The target is a RusA family crossover junction endodeoxyribonuclease from the Bacillus cereus group.

Target sequence: MVRHFVVPGRAQAKQRPRLYRGVAYTPQATKDYEAKMRNEYVEAYENEDPLQGDLTVTVRVYFNKKNHGDLDNYVKTLDGLNKVAWVDDKQIKEIHAFLVIDKTVEERMEITISPLQ

Starting antibody Fv, numbered sequentially along each chain: VH: DVQLQESGPSLVKPSQTLSLTCSVTGDSLHSPFYSWIRKFPGNRLEYMGYVIINGYPAYNPSLKSRISITRDTSKNQYYLDLNSVTTEDTATYYCANDIPYYWGQGTLVTVSA VL: DIVLTQSPATLSVTPGNSVSLSCRASQSISPILHWYQQKSHESPRLLIKYGSILDSGIPSRFRGRGRGTRFRLSINSVETEDFGMYFCQQFRSDPSTFGGGTKLEIK

The predicted pose of the binder on its target:
Amino acid sequence: MVRHFVVPGRAQAKQRPRLYRGVAYTPQATKDYEAKMRNEYVEAYENEDPLQGDLTVTVRVYFNKKNHGDLDNYVKTLDGLNKVAWVDDKQIKEIHAFLVIDKTVEERMEITISPLQ
Amino acid sequence: DVQLQESGPSLVKPSQTLSLTCSVTGDSLHSPFYSWIRKFPGNRLEYMGYVIINGYPAYNPSLKSRISITRDTSKNQYYLDLNSVTTEDTATYYCANDIPYYWGQGTLVTVSA
Amino acid sequence: DIVLTQSPATLSVTPGNSVSLSCRASQSISPILHWYQQKSHESPRLLIKYGSILDSGIPSRFRGRGRGTRFRLSINSVETEDFGMYFCQQFRSDPSTFGGGTKLEIK
């Protein structure tokens, strides 16, 4: 029913696409983090089809210092799960997101995906 | 920090419905779901089911049509109803948040004639 | 249901020595395996989540590792406060299930 997994390591905020000779491209740091997130999800749920129907997503982003970016930019990295964890981003009806700052934690992102029927 | 407290009867007769309440204090609204878990005599743990923040439940198939897990948002409370109990339902019942991260104190429920 | 087999059932150790507790799953659950400690008359306490992530406030002498079907909890230099029951839990597949536990006791 619920699917939940962790992306180890310090989270990378999503960077907006850039233009080169009129062609949009996504910066490499953004591509790398989204690929890391997909790989962690696929390792946990390799034999599972993308979730159907309406979803709620909970995201916790852990930092051990106050030098983090804005929470909403970490949330945007969920785009990397489109067509992998769910069929279409339109399925996501709610997002609950939190920054957790604690000197003693391992830096990571924890994600829980909860079907709504 | 999240605090959870179970309440309800400690003695229930066979064939009756066991009803328990979990009262949550702290910022419980960012837990994606809340669970009921029981520990039988002999240290066997059973995950009974959960309810997500929007009220959708999921149940252990072993409890199938006997179990109901619900919530009251205004009271920040979560409920377990277990129908048609037998002496085999004697256990310590815990409510818990998420995977779980925090467990309540637990409440011993004895099913006896 | 996914069966978790914990071994040994009981582990006797002198404080200061190190131990390793095993949890084996009947099918792959990587990495959605959590470890709990339960002392007499207390509720379970989360130690390790997702196979290897130490929960906040847990001493660094605890370490989790493993993937697939095989997971271990290590305790370096066991302290007297570490004695009690240890349970593994998978939450990869419904229903979530627990292992039968390992009792860690003083030798």

All structures and effects described here are computer predictions, and real binding may differ.

## Step 1: VL H34Y

VL H34Y altered a CDR-L1 histidine that only grazed target H4. The change was predicted to be harmful. The tyrosine hydrogen-bonded to target H4, but VL Y50 and the VL F91 backbone lost their bonds to that residue, suggesting that the larger ring crowded its neighbours.

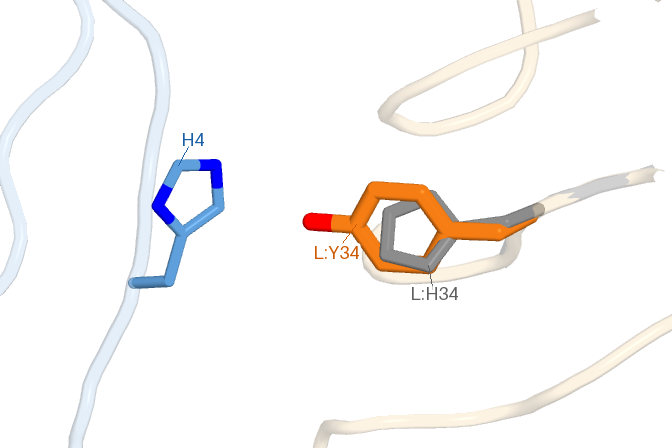
VL H34Y beside target H4, with the old side chain gray, the new one orange and the target blue. Here and below, any dashes link polar atoms that lie close in one sampled model; the text follows the consensus of the predictions, so the two can differ.

## Step 2: VH P32I/Y56W

VH P32 lay against target T58 and T112, and VH Y56 against target Q117. VH P32I/Y56W was predicted to be harmless, though with no gain it was not kept. The isoleucine also reached target R60, while the tryptophan found no lasting partner and VH Y50 lost its hydrogen bond to target V2. Gains and losses may have cancelled.

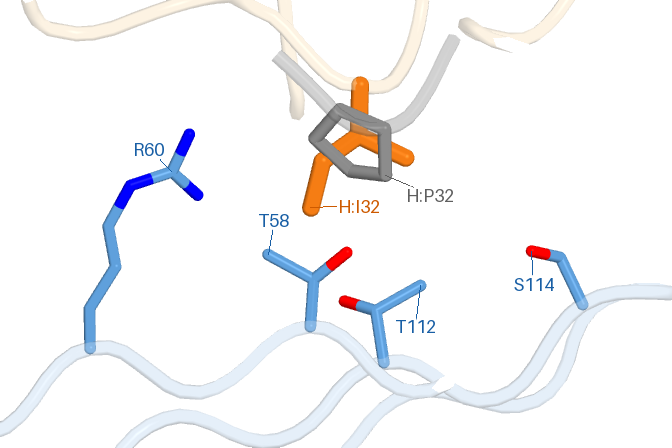
VH P32I with target T58, R60, T112 and S114.

## Step 3: VH F33G/Y56F

VH F33G/Y56F removed a ring resting on target V2 and T112, and took the hydroxyl from the tyrosine beside target Q117. It was expected to reduce affinity sharply. No reliable binding arrangement emerged. Glycine may have left a cavity and loosened CDR-H1, but neither change was tested alone.

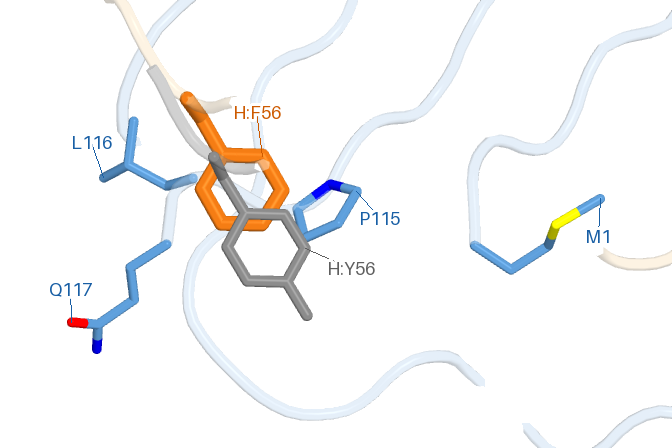
VH Y56F with target M1, P115, L116 and Q117.

## Step 4: VH D98K/VL I32V

VH D98K reversed a charge paired with target R60, while VL I32V shortened a side chain touching target H4 and Y45. Together they were predicted to be severely damaging, leaving the antibody's position uncertain. Repulsion between lysine and arginine is a plausible cause, although the valine may have contributed.

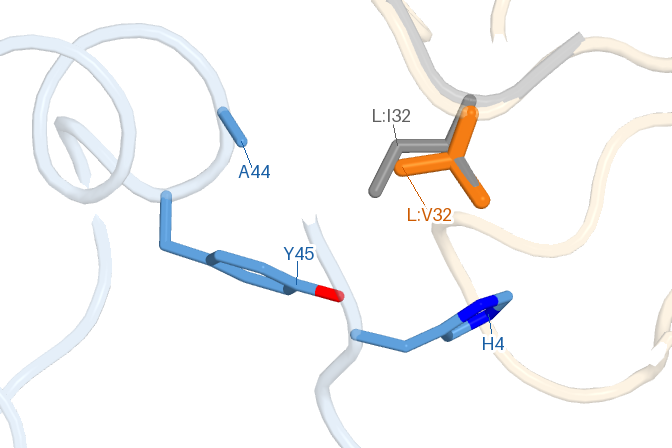
VL I32V laid onto the baseline's pose, with target H4, A44 and Y45.

## Step 5: VH Y101F

In CDR-H3, VH Y101F altered a tyrosine hydrogen-bonded to target E110. This was expected to reduce affinity. Phenylalanine made no consistent contact, so the hydroxyl probably tethered the ring to this charged patch.

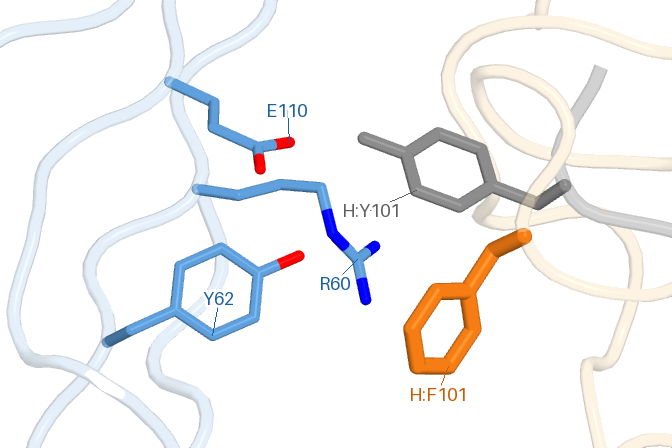
VH Y101F with target R60, Y62 and E110.

## Step 6: VL K49N/Y50I

Framework residue VL K49 formed a salt bridge with target E110, close to the like charge of target R108. VL Y50 covered target H4, F5 and V6 and hydrogen-bonded to the histidine. VL K49N/Y50I was predicted to be very harmful, and gave no convincing complex. Losing a charge pair and the adjacent ring together may have been too much.

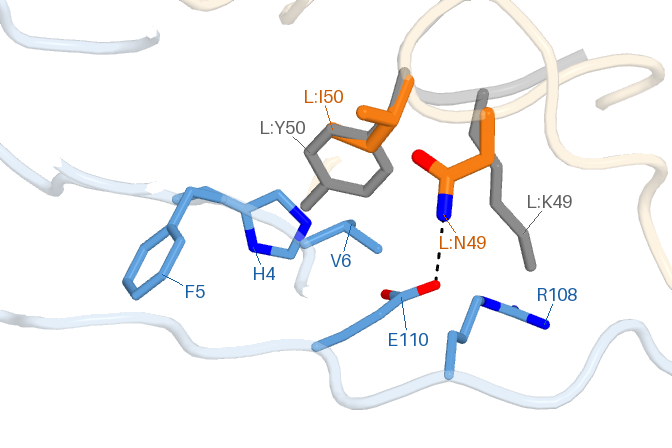
VL K49N/Y50I with target H4, F5, V6, R108 and E110.

## Step 7: VL I53T/R92F

VL I53 touched target V6 and R108. VL R92 hydrogen-bonded to the backbone of target A44, leaned on target Y45 and paired with target E48. VL I53T/R92F was predicted to be damaging. Threonine held no stable contact, and phenylalanine merely rested against target E48. The cost could reflect lost hydrophobic packing, lost polar bonds or both.

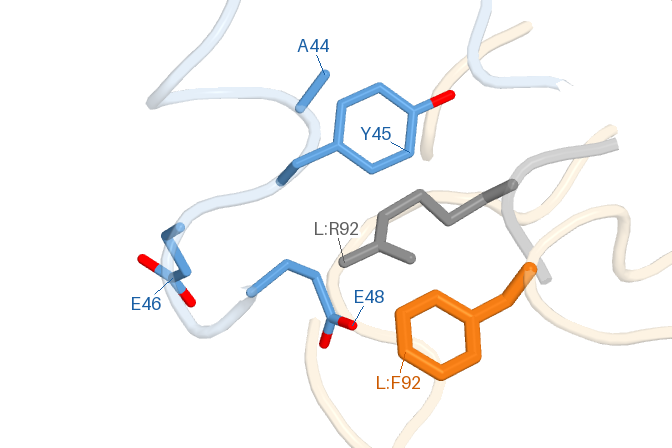
VL R92F with target A44, Y45, E46 and E48.

## Step 8: VH Y50F

VH Y50F removed the hydroxyl from a CDR-H2 tyrosine that touched target V2 and hydrogen-bonded to its backbone. It was expected to reduce affinity greatly, and the antibody could not be placed reliably. That bond alone does not explain the size of the effect, since it also vanished in step 2 at no net cost.

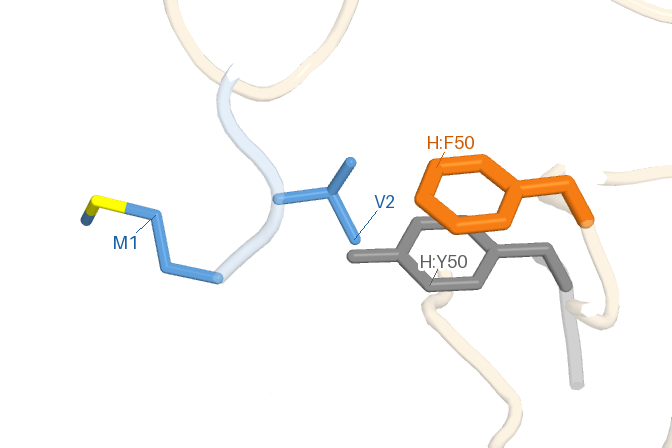
VH Y50F with target M1 and V2.

## Step 9: VH Y50V

VH Y50V put a small, branched side chain in place of the same tyrosine beside target V2. This was predicted to be highly damaging, with no dependable structure to inspect. As neither hydrophobic replacement served, the position may need both tyrosine's reach and its polar tip.

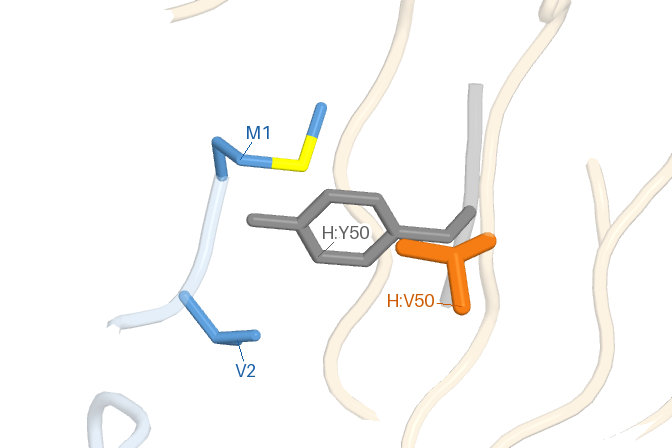
VH Y50V with target M1 and V2.

## Step 10: VL R92M

In CDR-L3, VL R92M replaced the arginine engaging target A44, Y45 and E48 with a long, neutral side chain. The change was predicted to be very harmful, and no clear binding mode remained. Together with step 7, this suggests that arginine's charged, hydrogen-bonding tip mattered. The contacts do not explain why that double change fared less badly.

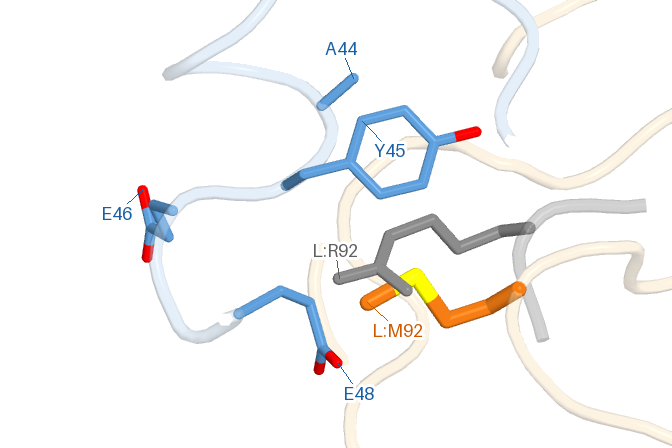
VL R92M with target A44, Y45, E46 and E48.

## Step 11: VL Y50L

VL Y50L exchanged the CDR-L2 tyrosine lying across target H4, F5 and V6. It was expected to reduce affinity. Leucine touched the same residues but could not hydrogen-bond to target H4, which also lost its contact with VL I32 and its bond to the VL F91 backbone. Hydrophobic coverage alone seemed insufficient.

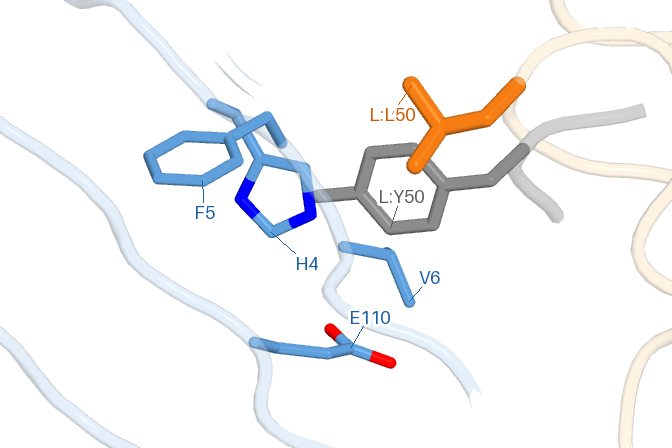
VL Y50L with target H4, F5, V6 and E110.

## Step 12: VH H30I/VL F91N

VH H30 sat against target F98, while VL F91 held target H4 through packing and a backbone hydrogen bond. VH H30I/VL F91N was predicted to be severely damaging. The complex was too uncertain to interpret, but either lost ring might have supplied important packing.

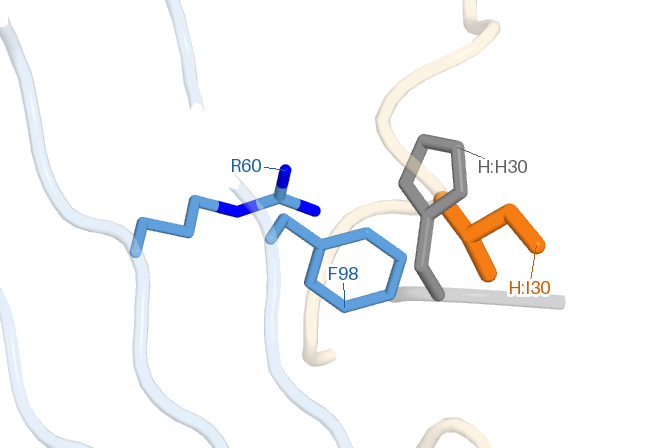
VH H30I with target R60 and F98.

## Step 13: VL P31R

With the starting design still the baseline, VL P31R replaced a CDR-L1 proline touching target A44. It was expected to enhance affinity and became the baseline. Arginine reached target P8 and formed a salt bridge with target E40, while VL S30 took over against target A44. Its length and positive charge probably suited this acidic helix.

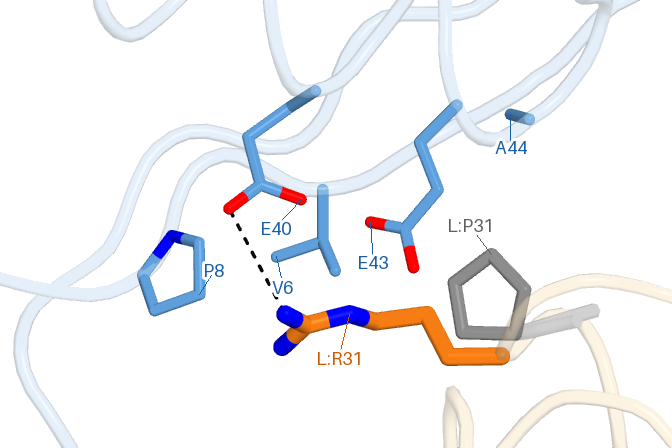
VL P31R with target V6, P8, E40, E43 and A44.

## Step 14: VH P32H

VH P32H introduced histidine where proline had met target T58 and T112. The change was predicted to be harmful and was dropped. Histidine lay against target R60 and hydrogen-bonded to it, and other contacts appeared elsewhere, so the contacts offer no clear reason for the decline.

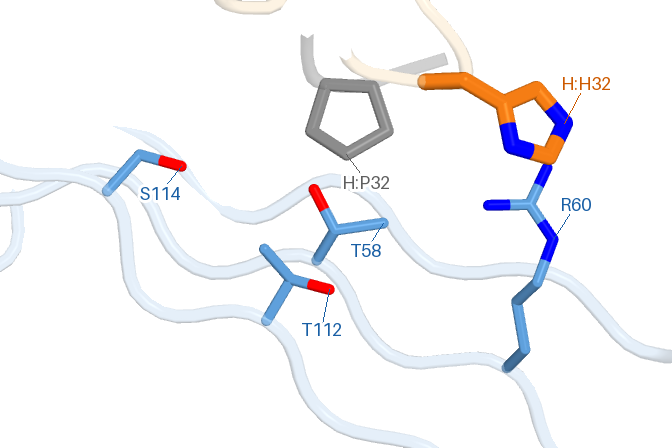
VH P32H with target T58, R60, T112 and S114.

## Step 15: VL I53F

VL I53F enlarged the CDR-L2 residue touching target V6 and R108. Predicted to be advantageous, it joined VL P31R in the baseline. Phenylalanine kept those partners and added target P8 and E106, while VL K49 gained a hydrogen bond to target Y62. The broad ring likely covered surface that isoleucine, and the threonine of step 7, could not.

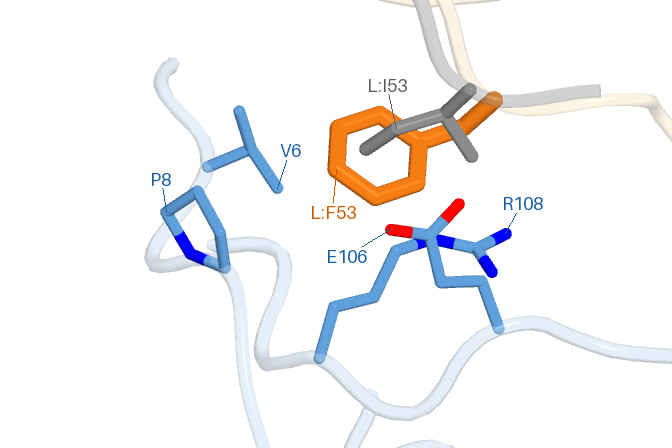
VL I53F with target V6, P8, E106 and R108.

## Step 16: VH P32E

VH P32E placed an acid where the baseline's proline touched target T112. It was predicted to be tolerated, without benefit, and the baseline stood. Glutamate kept that contact and hydrogen-bonded to target T58. Hydrogen bonds lost by VH Y50, VH Y101 and the VL F91 backbone may have offset the gain.

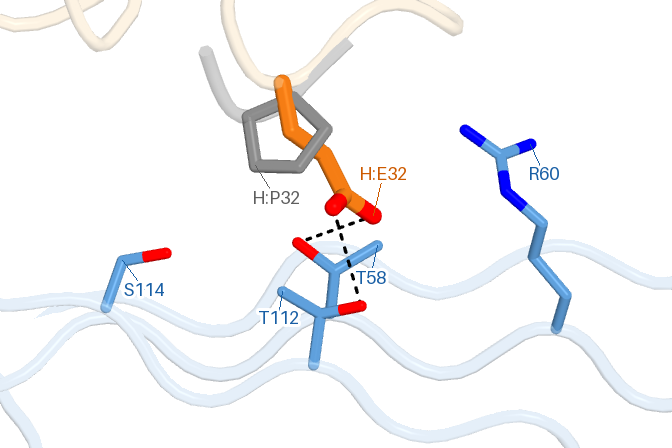
VH P32E with target T58, R60, T112 and S114.

## Step 17: VH I99Q/VL I32N

VH I99 only brushed target H4, and VL I32 lay against target H4 and Y45. VH I99Q/VL I32N was predicted to be helpful and was carried forward. Glutamine touched and hydrogen-bonded to target H4, and asparagine bonded to its backbone, although VH Y50 and the VL F91 backbone lost their hydrogen bonds. Amides may suit this polar spot better than isoleucines, but the credit cannot be divided between them.

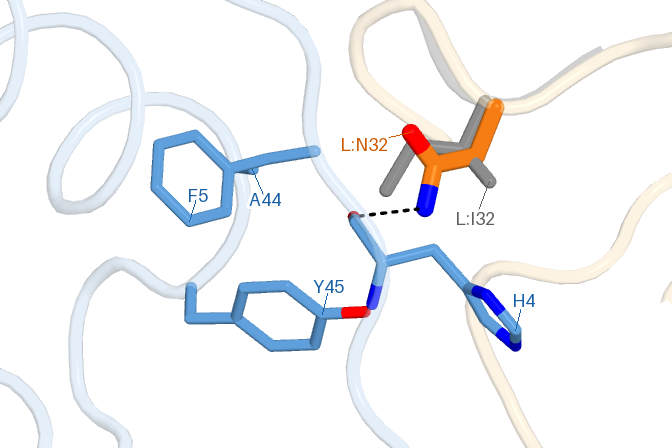
VL I32N with target H4, F5, A44 and Y45.

## Step 18: VH S28T

VH S28T added a methyl group to a CDR-H1 serine with no lasting target contact. It was expected to leave affinity about the same and was not kept. Threonine also stayed clear of the target, which probably explains the result.

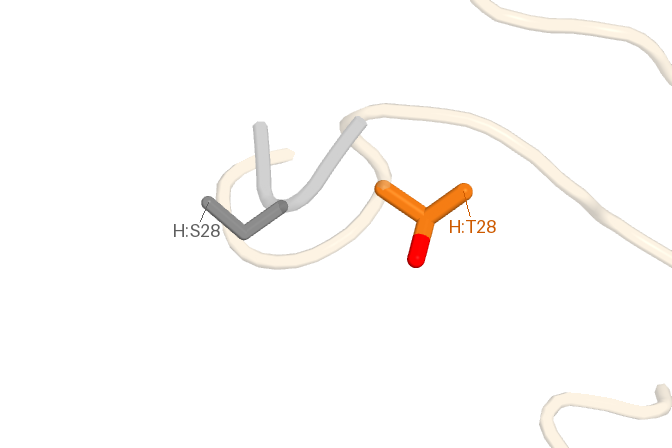
VH S28T, with no target residue near enough to draw.

## The best design and its lessons

The best design combined VH I99Q with VL P31R/I32N/I53F. Together these changes were expected to enhance affinity greatly over the start, and the interface was modelled with confidence.

Final sequence: VH: DVQLQESGPSLVKPSQTLSLTCSVTGDSLHSPFYSWIRKFPGNRLEYMGYVIINGYPAYNPSLKSRISITRDTSKNQYYLDLNSVTTEDTATYYCANDQPYYWGQGTLVTVSA VL: DIVLTQSPATLSVTPGNSVSLSCRASQSISRNLHWYQQKSHESPRLLIKYGSFLDSGIPSRFRGRGRGTRFRLSINSVETEDFGMYFCQQFRSDPSTFGGGTKLEIK

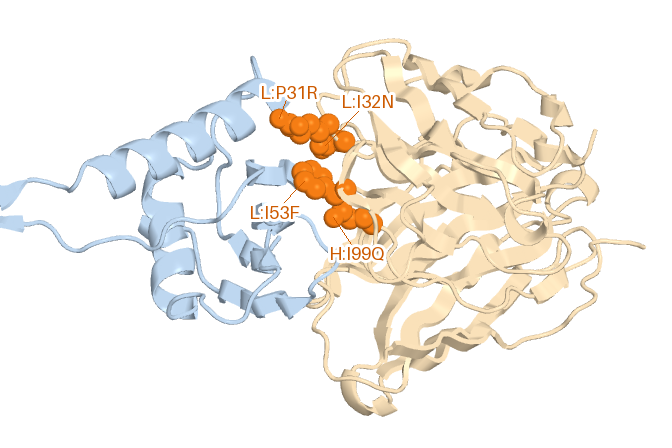
The whole final complex, with the target pale blue, the binder pale orange and side chains that differ from the start as orange spheres.

The predictions favored surrounding target H4 and its strand with rings and hydrogen-bonding groups: VL Y50 and F91, plus VH Q99 and VL N32 as a pair. They also preferred phenylalanine at VL 53, over target V6 and P8, and tyrosine at VH 50, which shared target V2 with VH F33.

Around this centre they favored complementary charges and polar groups: VL R31 for target E40, VL R92 for target E48, VL K49 and VH Y101 for target E110, and VH D98 for target R60. The evidence for VH F33, VH D98, VL K49 and VL F91 was less direct, since each changed only alongside another residue.

The predictions argued against removing the hydroxyl of VH Y50 or Y101, making VL Y50 aliphatic, neutralizing VL R92 or putting tyrosine at VL 34. At VH 32, new contacts brought no predicted gain, and histidine was best avoided.